# Minibinder variants against a Streptomyces cobalamin-dependent protein

The target is a cobalamin-dependent protein from Streptomyces.

Target sequence: MNDSVVIAVHPDHRATEPVGPVGTPAAAAGPVVLACVPGEQHSLALEALHAGLVELGLPTRMFGAAVPTEALTAAVRRLGPKAVLLWAQTRSTADLPLARHVADTRWGVKGARGHPAVLLGGPGWAGRPVRGMLRPPGLRDALGTLSALYDPLAPVTRS

Starting binder sequence: GEEERARLFARIYSLLGGKVKKYFKEVRDFFKDKPPDLKGKRVYRIFRRILREIEKEIEETEDEEEKEELEEAREDIKALYKFLTGEDIDDED

The two are predicted to dock like this:
């Protein structure tokens, strides 16, 4: 039996954000999780992104500055996010192994497991290998990328 | 124009007080309406003004906790500028 996120995550009765039927509004999809990585105290850009996402009506969970590793990973498994954006301003805070771990997180039942899109925000990630993850260069691109994840009619020409 | 710049200044300054979502509508609209202008001297001057005020308060503050909070806010403003414009603010003078 593989790691079953459904059982091991908080026994919240409506636990994970279910993947809604086709055409269901964003309320049925998992949220965008916003967090600064451990040790990263610079959160204003993340707050700007949070405000933009709320303006667009996208479901969000803002965790703020210096989110401990254990709290982040538990939250990802509990919330089943559509996307996680990890903010790091410096190379010393840009914890790529943590980002990779988040990107590899799965939840739900075998055969229907969800996983997050991972976006790497901030200059700390510059020049890093980001295979399988996205590095939006700024607010406008981050908003566009995250919006597209919630548009069921958006073309999916690159996965 | 100049009126939007003044409003951008006021909104960014109030982000130091934690009222982010109330003000980001106009930051987004400003960015959308004038994407080339975000790299222009008007946005730069607004952020320089904010940073200058913070730096002045850092010099005048005797309480170490308040000084540390101001220094963190200063770095946050720099990161916000970079996120909004794609450029570092203090690299050139």

All structures and outcomes here come from computational prediction, and none has been measured in an assay.

## 1. Glu4→Ala, Pro35→Phe, Glu69→Arg and Asp76→Gln

Computed binding goes up sharply with these four swaps, and the variant becomes the parent, the design on which further swaps are made. The starting binder cannot be placed reliably on the target, but this one can.

Ala4, in binder helix 1, rests against target Ala51. Phe35, in a loop, covers a largely nonpolar target patch of Ala48, Ala51, Gly52 and Leu139. In helix 4, Gln76 lies against target His42 and Leu44 and hydrogen-bonds to the backbone of Ser43 and Leu44, while Arg69 makes no lasting contact. The swaps arrive together, so this variant credits none individually.

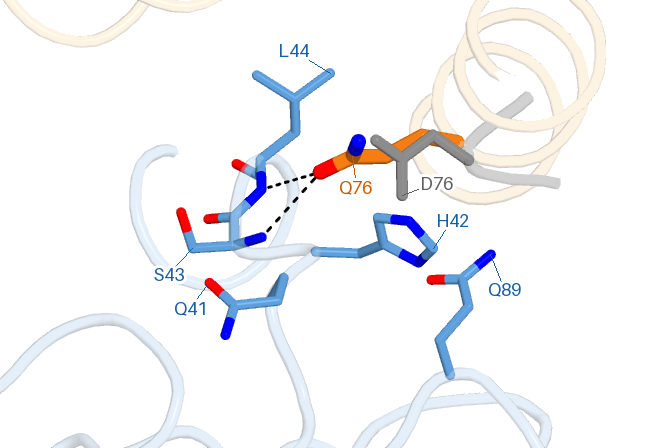
Asp76→Gln near target His42, Ser43 and Leu44, with the old side chain gray, the new one orange and target residues blue. The close-ups each come from a single predicted structure, whose polar contacts are dashed; a bond that most other predictions lack is treated as absent in the text.

## 2. Arg5→Ser, Arg7→His, Phe35→Met and Leu80→Phe

This combination scores below the parent and is dropped. In helix 1, Ser5 loses arginine's salt bridge to target Glu55, although His7 gains a hydrogen bond to target Glu47. Met35 keeps target Ala48 and Ala51 but lets go of Gly52 and Leu139. Phe80 adds contact with target Ala48, while binder Gln76 loses its bond to the target's Leu44 backbone. The losses probably outweigh the gains, but their shares cannot be separated.

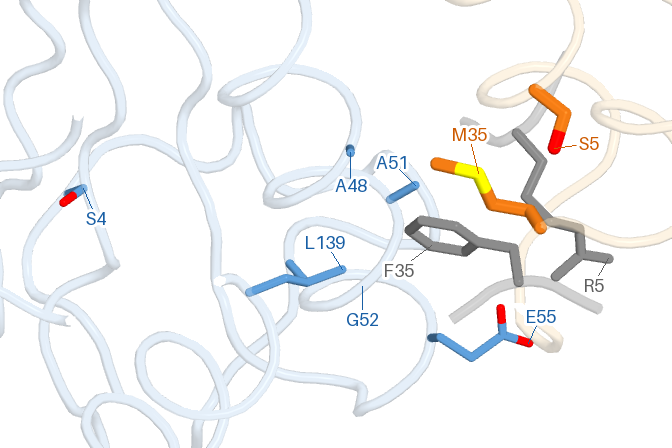
Phe35→Met and Arg5→Ser, with target Ala48, Ala51, Gly52, Glu55 and Leu139.

## 3. Glu75→Asp

Predicted binding is essentially unchanged, and the parent stays. Either acid at this helix 4 position only grazes target Gln89, so shortening the side chain while keeping its charge appears to matter little.

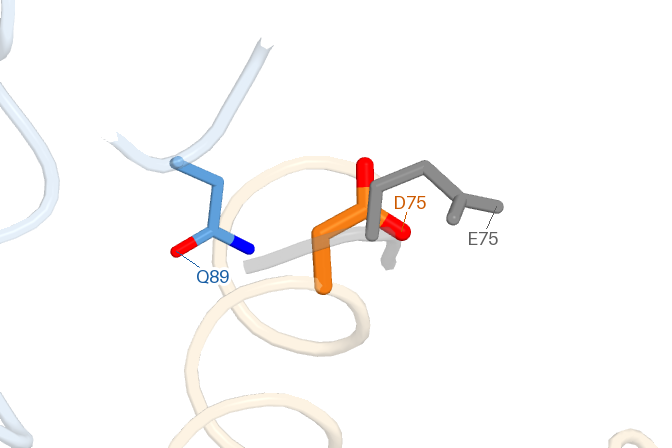
Glu75→Asp beside target Gln89.

## 4. Leu80→His

The variant is predicted to bind far worse, so Leu80 is kept. In the parent, this helix 4 leucine sits against target Leu44 and Ala45; with histidine, the binder has no dependable placement. A polar ring is probably a poor match for that aliphatic surface.

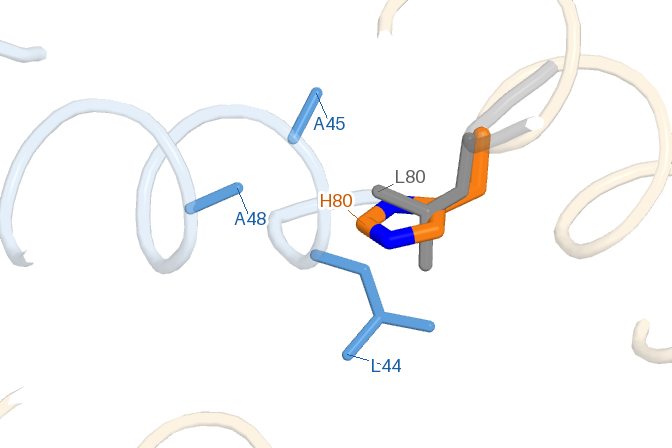
Leu80→His with target Leu44, Ala45 and Ala48.

## 5. Phe83→Trp

This swap scores about level with the parent and is not adopted. Phe83, in helix 4, nestles among target Ala45, Leu49, Trp87, Gly138 and Leu139, and its backbone hydrogen-bonds to that of Leu139. Tryptophan preserves all of this, reaches target Ala142 and adds a hydrogen bond to the Ala45 backbone. The pocket seems to accept either aromatic ring, but the extra contacts bring no evident benefit.

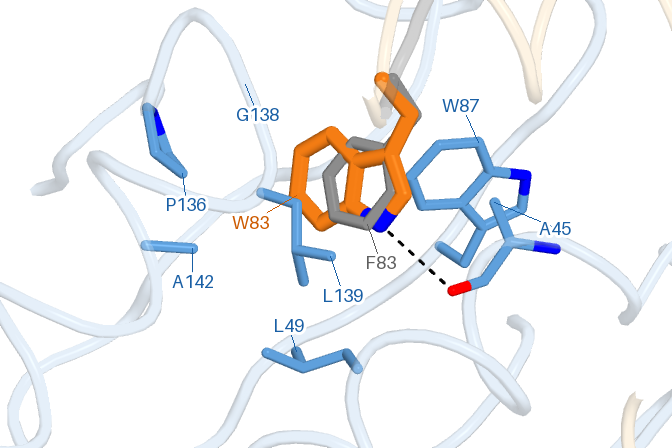
Phe83→Trp among target Ala45, Leu49, Trp87, Leu139 and Ala142.

## 6. Leu8→Ser

Computed binding goes down steeply, and the swap is discarded. Leu8 extends from helix 1 onto target Glu47 and Ala48, whereas the serine variant has no reliably predicted binding position. Small and polar, serine presumably cannot supply the hydrophobic bulk that seats this helix.

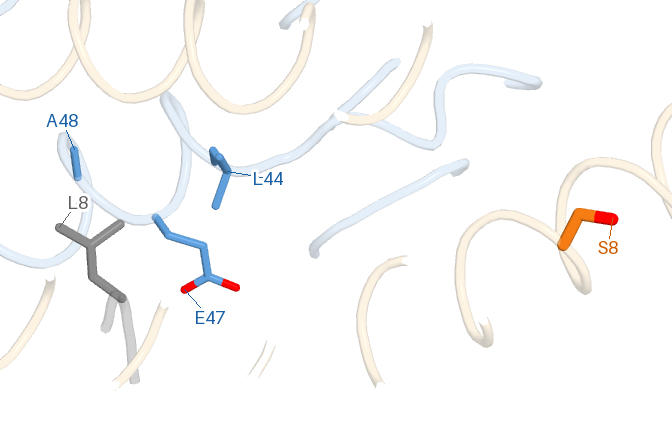
Leu8→Ser, with the variant overlaid on the parent's pose, near target Leu44, Glu47 and Ala48.

## 7. Arg5→Lys, Arg11→Glu, Phe83→Trp and Leu84→Glu

Predicted binding is greatly reduced, and none of these swaps is kept. The binder shifts on the target. In helix 1, Lys5 lacks the salt bridge to target Glu55, and Glu11 loses arginine's light contact with target Gln41, Ser43 and Leu44.

In helix 4, Trp83 leaves target Ala45 and Leu49 for Gly121, Gly122 and the Pro136 backbone. Where Leu84 brushed target Ala48 and Leu139, Glu84 meets Gly138 and hydrogen-bonds to the Leu139 backbone. Trp83 alone is tolerated, so suspicion falls on the other swaps or the combination.

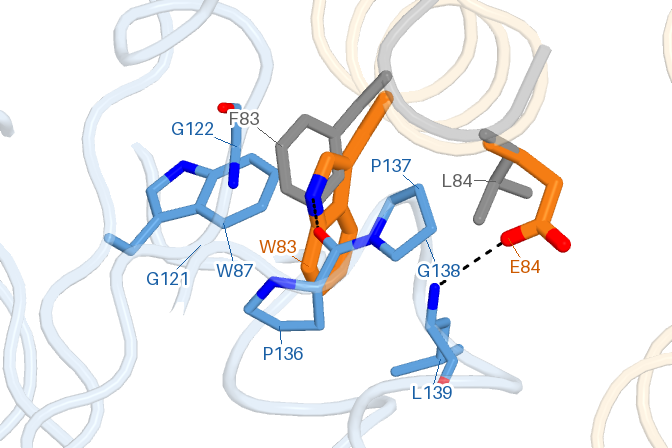
Phe83→Trp and Leu84→Glu, with the parent overlaid on the new pose, near target Trp87, Pro136, Gly138 and Leu139.

## 8. Leu80→Pro

The variant scores far below the parent and is set aside. Pro80 still touches target Leu44 but loses Ala45, and the binder docks differently. Proline lacks a backbone amide hydrogen and may distort helix 4 between the binder's Gln76 and Phe83.

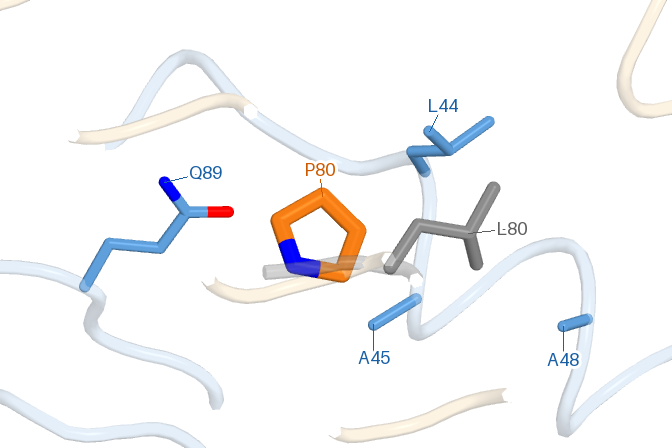
Leu80→Pro with target Leu44, Ala45, Ala48 and Gln89.

## 9. Glu72→Phe

Predicted binding is improved, making this the new parent. Glu72, in helix 4, only skims target His42, whereas phenylalanine lies against both Gln41 and His42. Binder Leu84 also settles onto target Leu139. The flat ring probably offers the target's loop a broader packing surface than glutamate does.

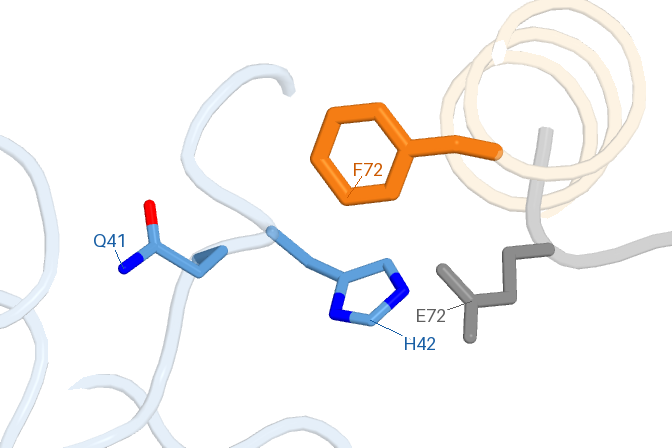
Glu72→Phe beside target Gln41 and His42.

## 10. Leu8→Phe

Computed binding holds roughly steady, and the parent keeps Leu8. The ring retains target Glu47 and Ala48 and trades Ala51 for Leu44. Elsewhere, binder Ala4 and Leu84 part from target Glu55 and Leu139 respectively, and binder Arg11 loses a salt bridge to target Glu47. Taken with the serine result, this suggests that position 8 needs hydrophobic bulk more than one exact shape.

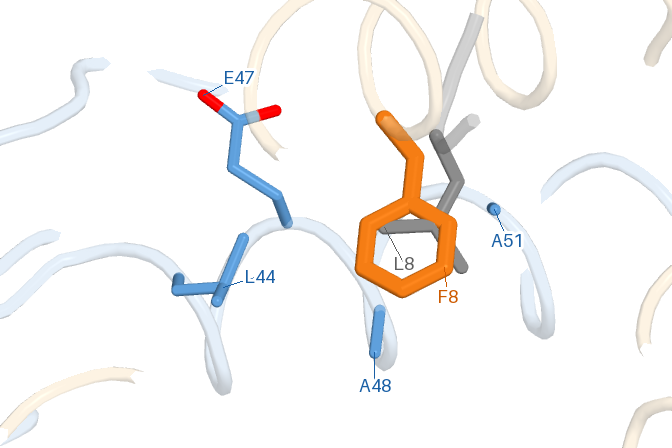
Leu8→Phe with target Leu44, Glu47, Ala48 and Ala51.

## 11. Lys25→Pro

This variant is predicted to bind better and takes over as parent. Neither residue at this helix 2 position makes sustained contact with the target. Binder Ala4 and Arg5 lose their packing against target Glu55, and binder Arg11 its salt bridge to target Glu47. The contacts do not explain the gain.

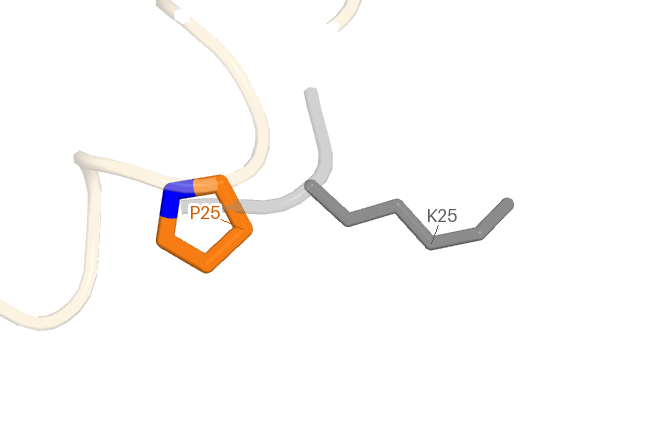
Lys25→Pro, with the previous binder overlaid on the new pose and no target residue near enough to draw.

## 12. Phe72→Glu

Restoring glutamate sends computed binding far down, so Phe72 stays. Packing against target Gln41 and His42 shrinks to a glancing touch on His42. This mirrors variant 9 and supports the idea that the ring itself is useful here.

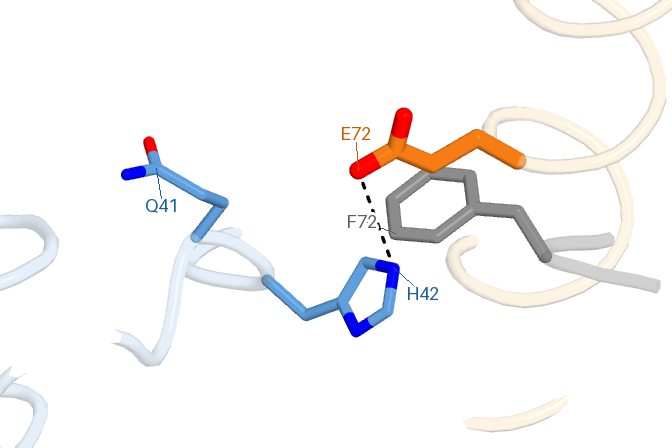
Phe72→Glu beside target Gln41 and His42.

## 13. Glu2→Ser

There is no appreciable change in predicted binding, and the parent is retained. Position 2 lies at the start of helix 1, where neither side chain engages the target consistently, which probably accounts for the indifference.

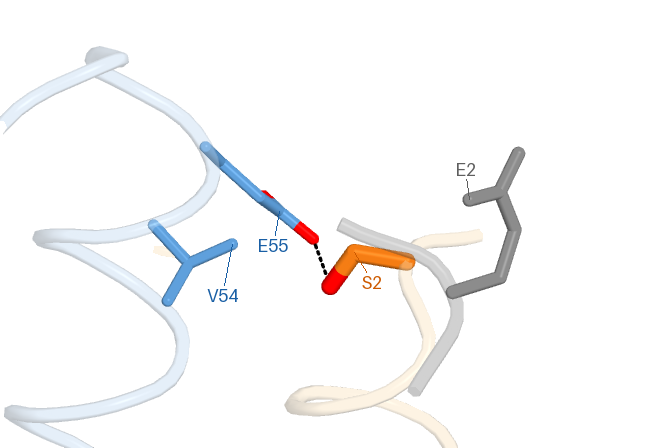
Glu2→Ser with target Val54 and Glu55.

## 14. Glu75→Lys

With lysine, the design scores below the parent, which keeps Glu75. Glutamate lightly touches target His42 and Gln89, and lysine only His42. Binder Arg5 regains packing on target Glu55, and binder Arg11 its salt bridge to target Glu47, so the contacts give no clear reason for the drop. Since aspartate was tolerated, the charge reversal may be responsible.

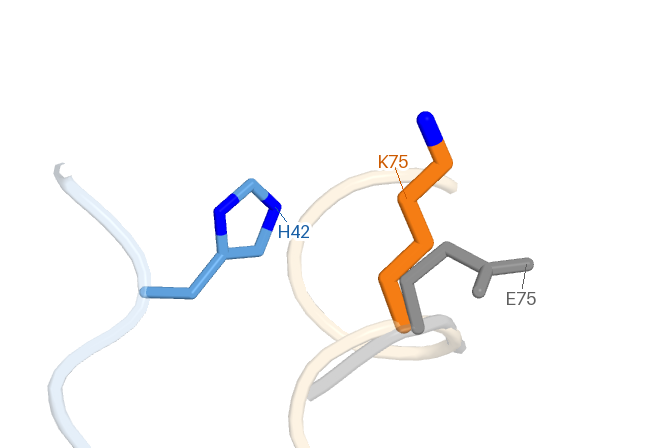
Glu75→Lys near target His42.

## 15. Ser14→Lys, Pro36→Gly, Gln76→Asp and Lys82→Arg

Together these swaps reduce predicted binding, and they are not carried forward. Binder positions 14 and 82 have no stable target contact before or after. Asp76 keeps glutamine's packing and its hydrogen bonds to the backbone of target Ser43 and Leu44.

The binder's loop changes more. Gly36 gives up proline's contact with target Leu143 and merely grazes Arg140. Beside it, Phe35 loses target Ala48, and binder Asp37 loses its salt bridge to target Arg140. New contacts from binder Glu75 and Ile77 to target Gln89 and Leu44 do not compensate. A more flexible loop is a plausible cause, though no variant isolates it.

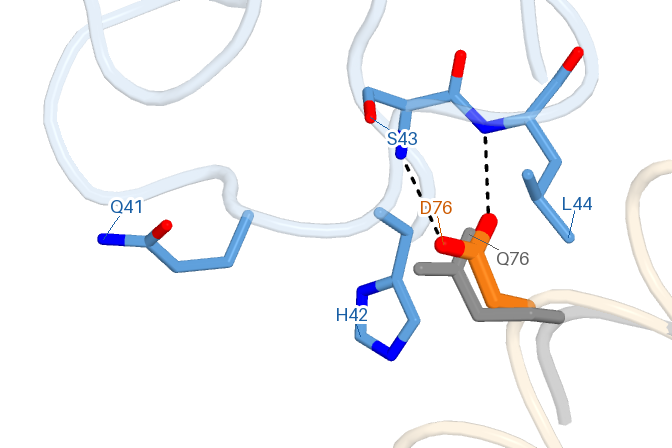
Gln76→Asp with target Gln41, His42, Ser43 and Leu44.

## 16. Ala4→Glu

Computed binding goes down, and Ala4 remains. Alanine fits against His50, Ala51 and Val54 on a target helix; glutamate loses His50, and binder Arg11 loses a hydrogen bond to target Ser43. This reversal isolates one swap from variant 1 and suggests that a small, uncharged side chain suits the close approach of the two helices.

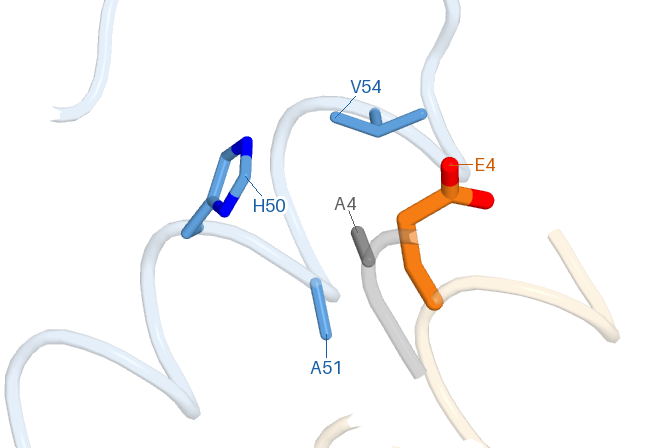
Ala4→Glu against target His50, Ala51 and Val54.

## 17. Gln76→Lys

The lysine variant is predicted to bind far worse and is rejected. It still meets target Leu44 but loses the His42 contact and the hydrogen bonds to the Ser43 and Leu44 backbone. Binder Arg11 exchanges its bond to target Ser43 for a salt bridge to Glu47. Ser43 and Leu44 begin a target helix, where exposed backbone NH groups probably need an acceptor. Glutamine and aspartate can provide one, but lysine's side chain cannot.

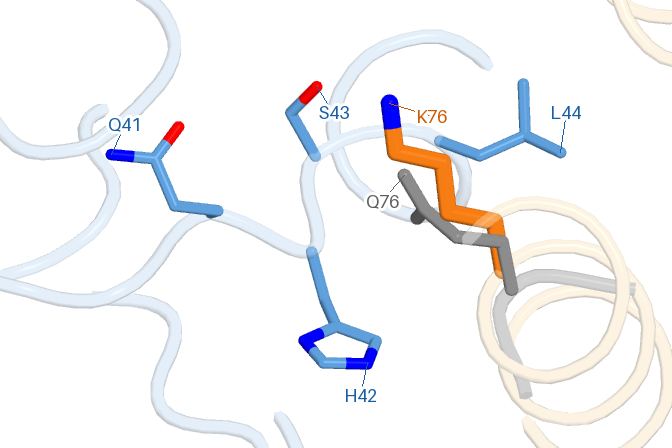
Gln76→Lys with target Gln41, His42, Ser43 and Leu44.

## Final design and what the target wants

Variant 11 is the best overall and scores far above the start, with a confidently predicted interface. It carries Glu4→Ala, Lys25→Pro, Pro35→Phe, Glu69→Arg, Glu72→Phe and Asp76→Gln.

Final sequence: GEEARARLFARIYSLLGGKVKKYFPEVRDFFKDKFPDLKGKRVYRIFRRILREIEKEIEETEDEEEKERLEFAREQIKALYKFLTGEDIDDED

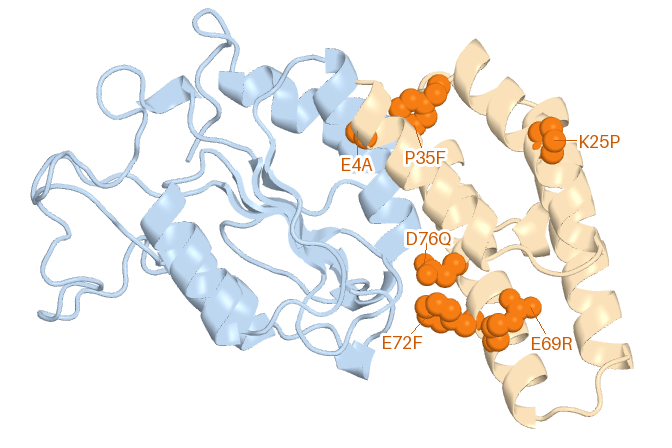
The final complex, with the target pale blue, the binder pale orange and side chains that differ from the start as orange spheres.

Along binder helix 4, the predictions favor an aromatic ring at 72 against target Gln41 and His42, a hydrogen-bond acceptor at 76 for the Ser43 and Leu44 backbone, leucine at 80 on Leu44, and phenylalanine or tryptophan at 83 in the pocket by Trp87 and Leu139.

In helix 1, they favor a small residue at 4 and a bulky hydrophobic one at 8. Binder Ile12 and Leu15 also cover target Leu44, while binder Arg5 and Arg7 pair with target Glu55 and Glu47. The preferred loop has Phe35 and Pro36 on nonpolar target surface and Asp37 paired with target Arg140, though none of these three is tested alone. Pro25 is favored for reasons the contacts leave open.

The predictions argue against serine at 8, histidine or proline at 80, glutamate at 4 or 72, and lysine at 75 or 76. Added contacts alone do not guarantee better computed binding.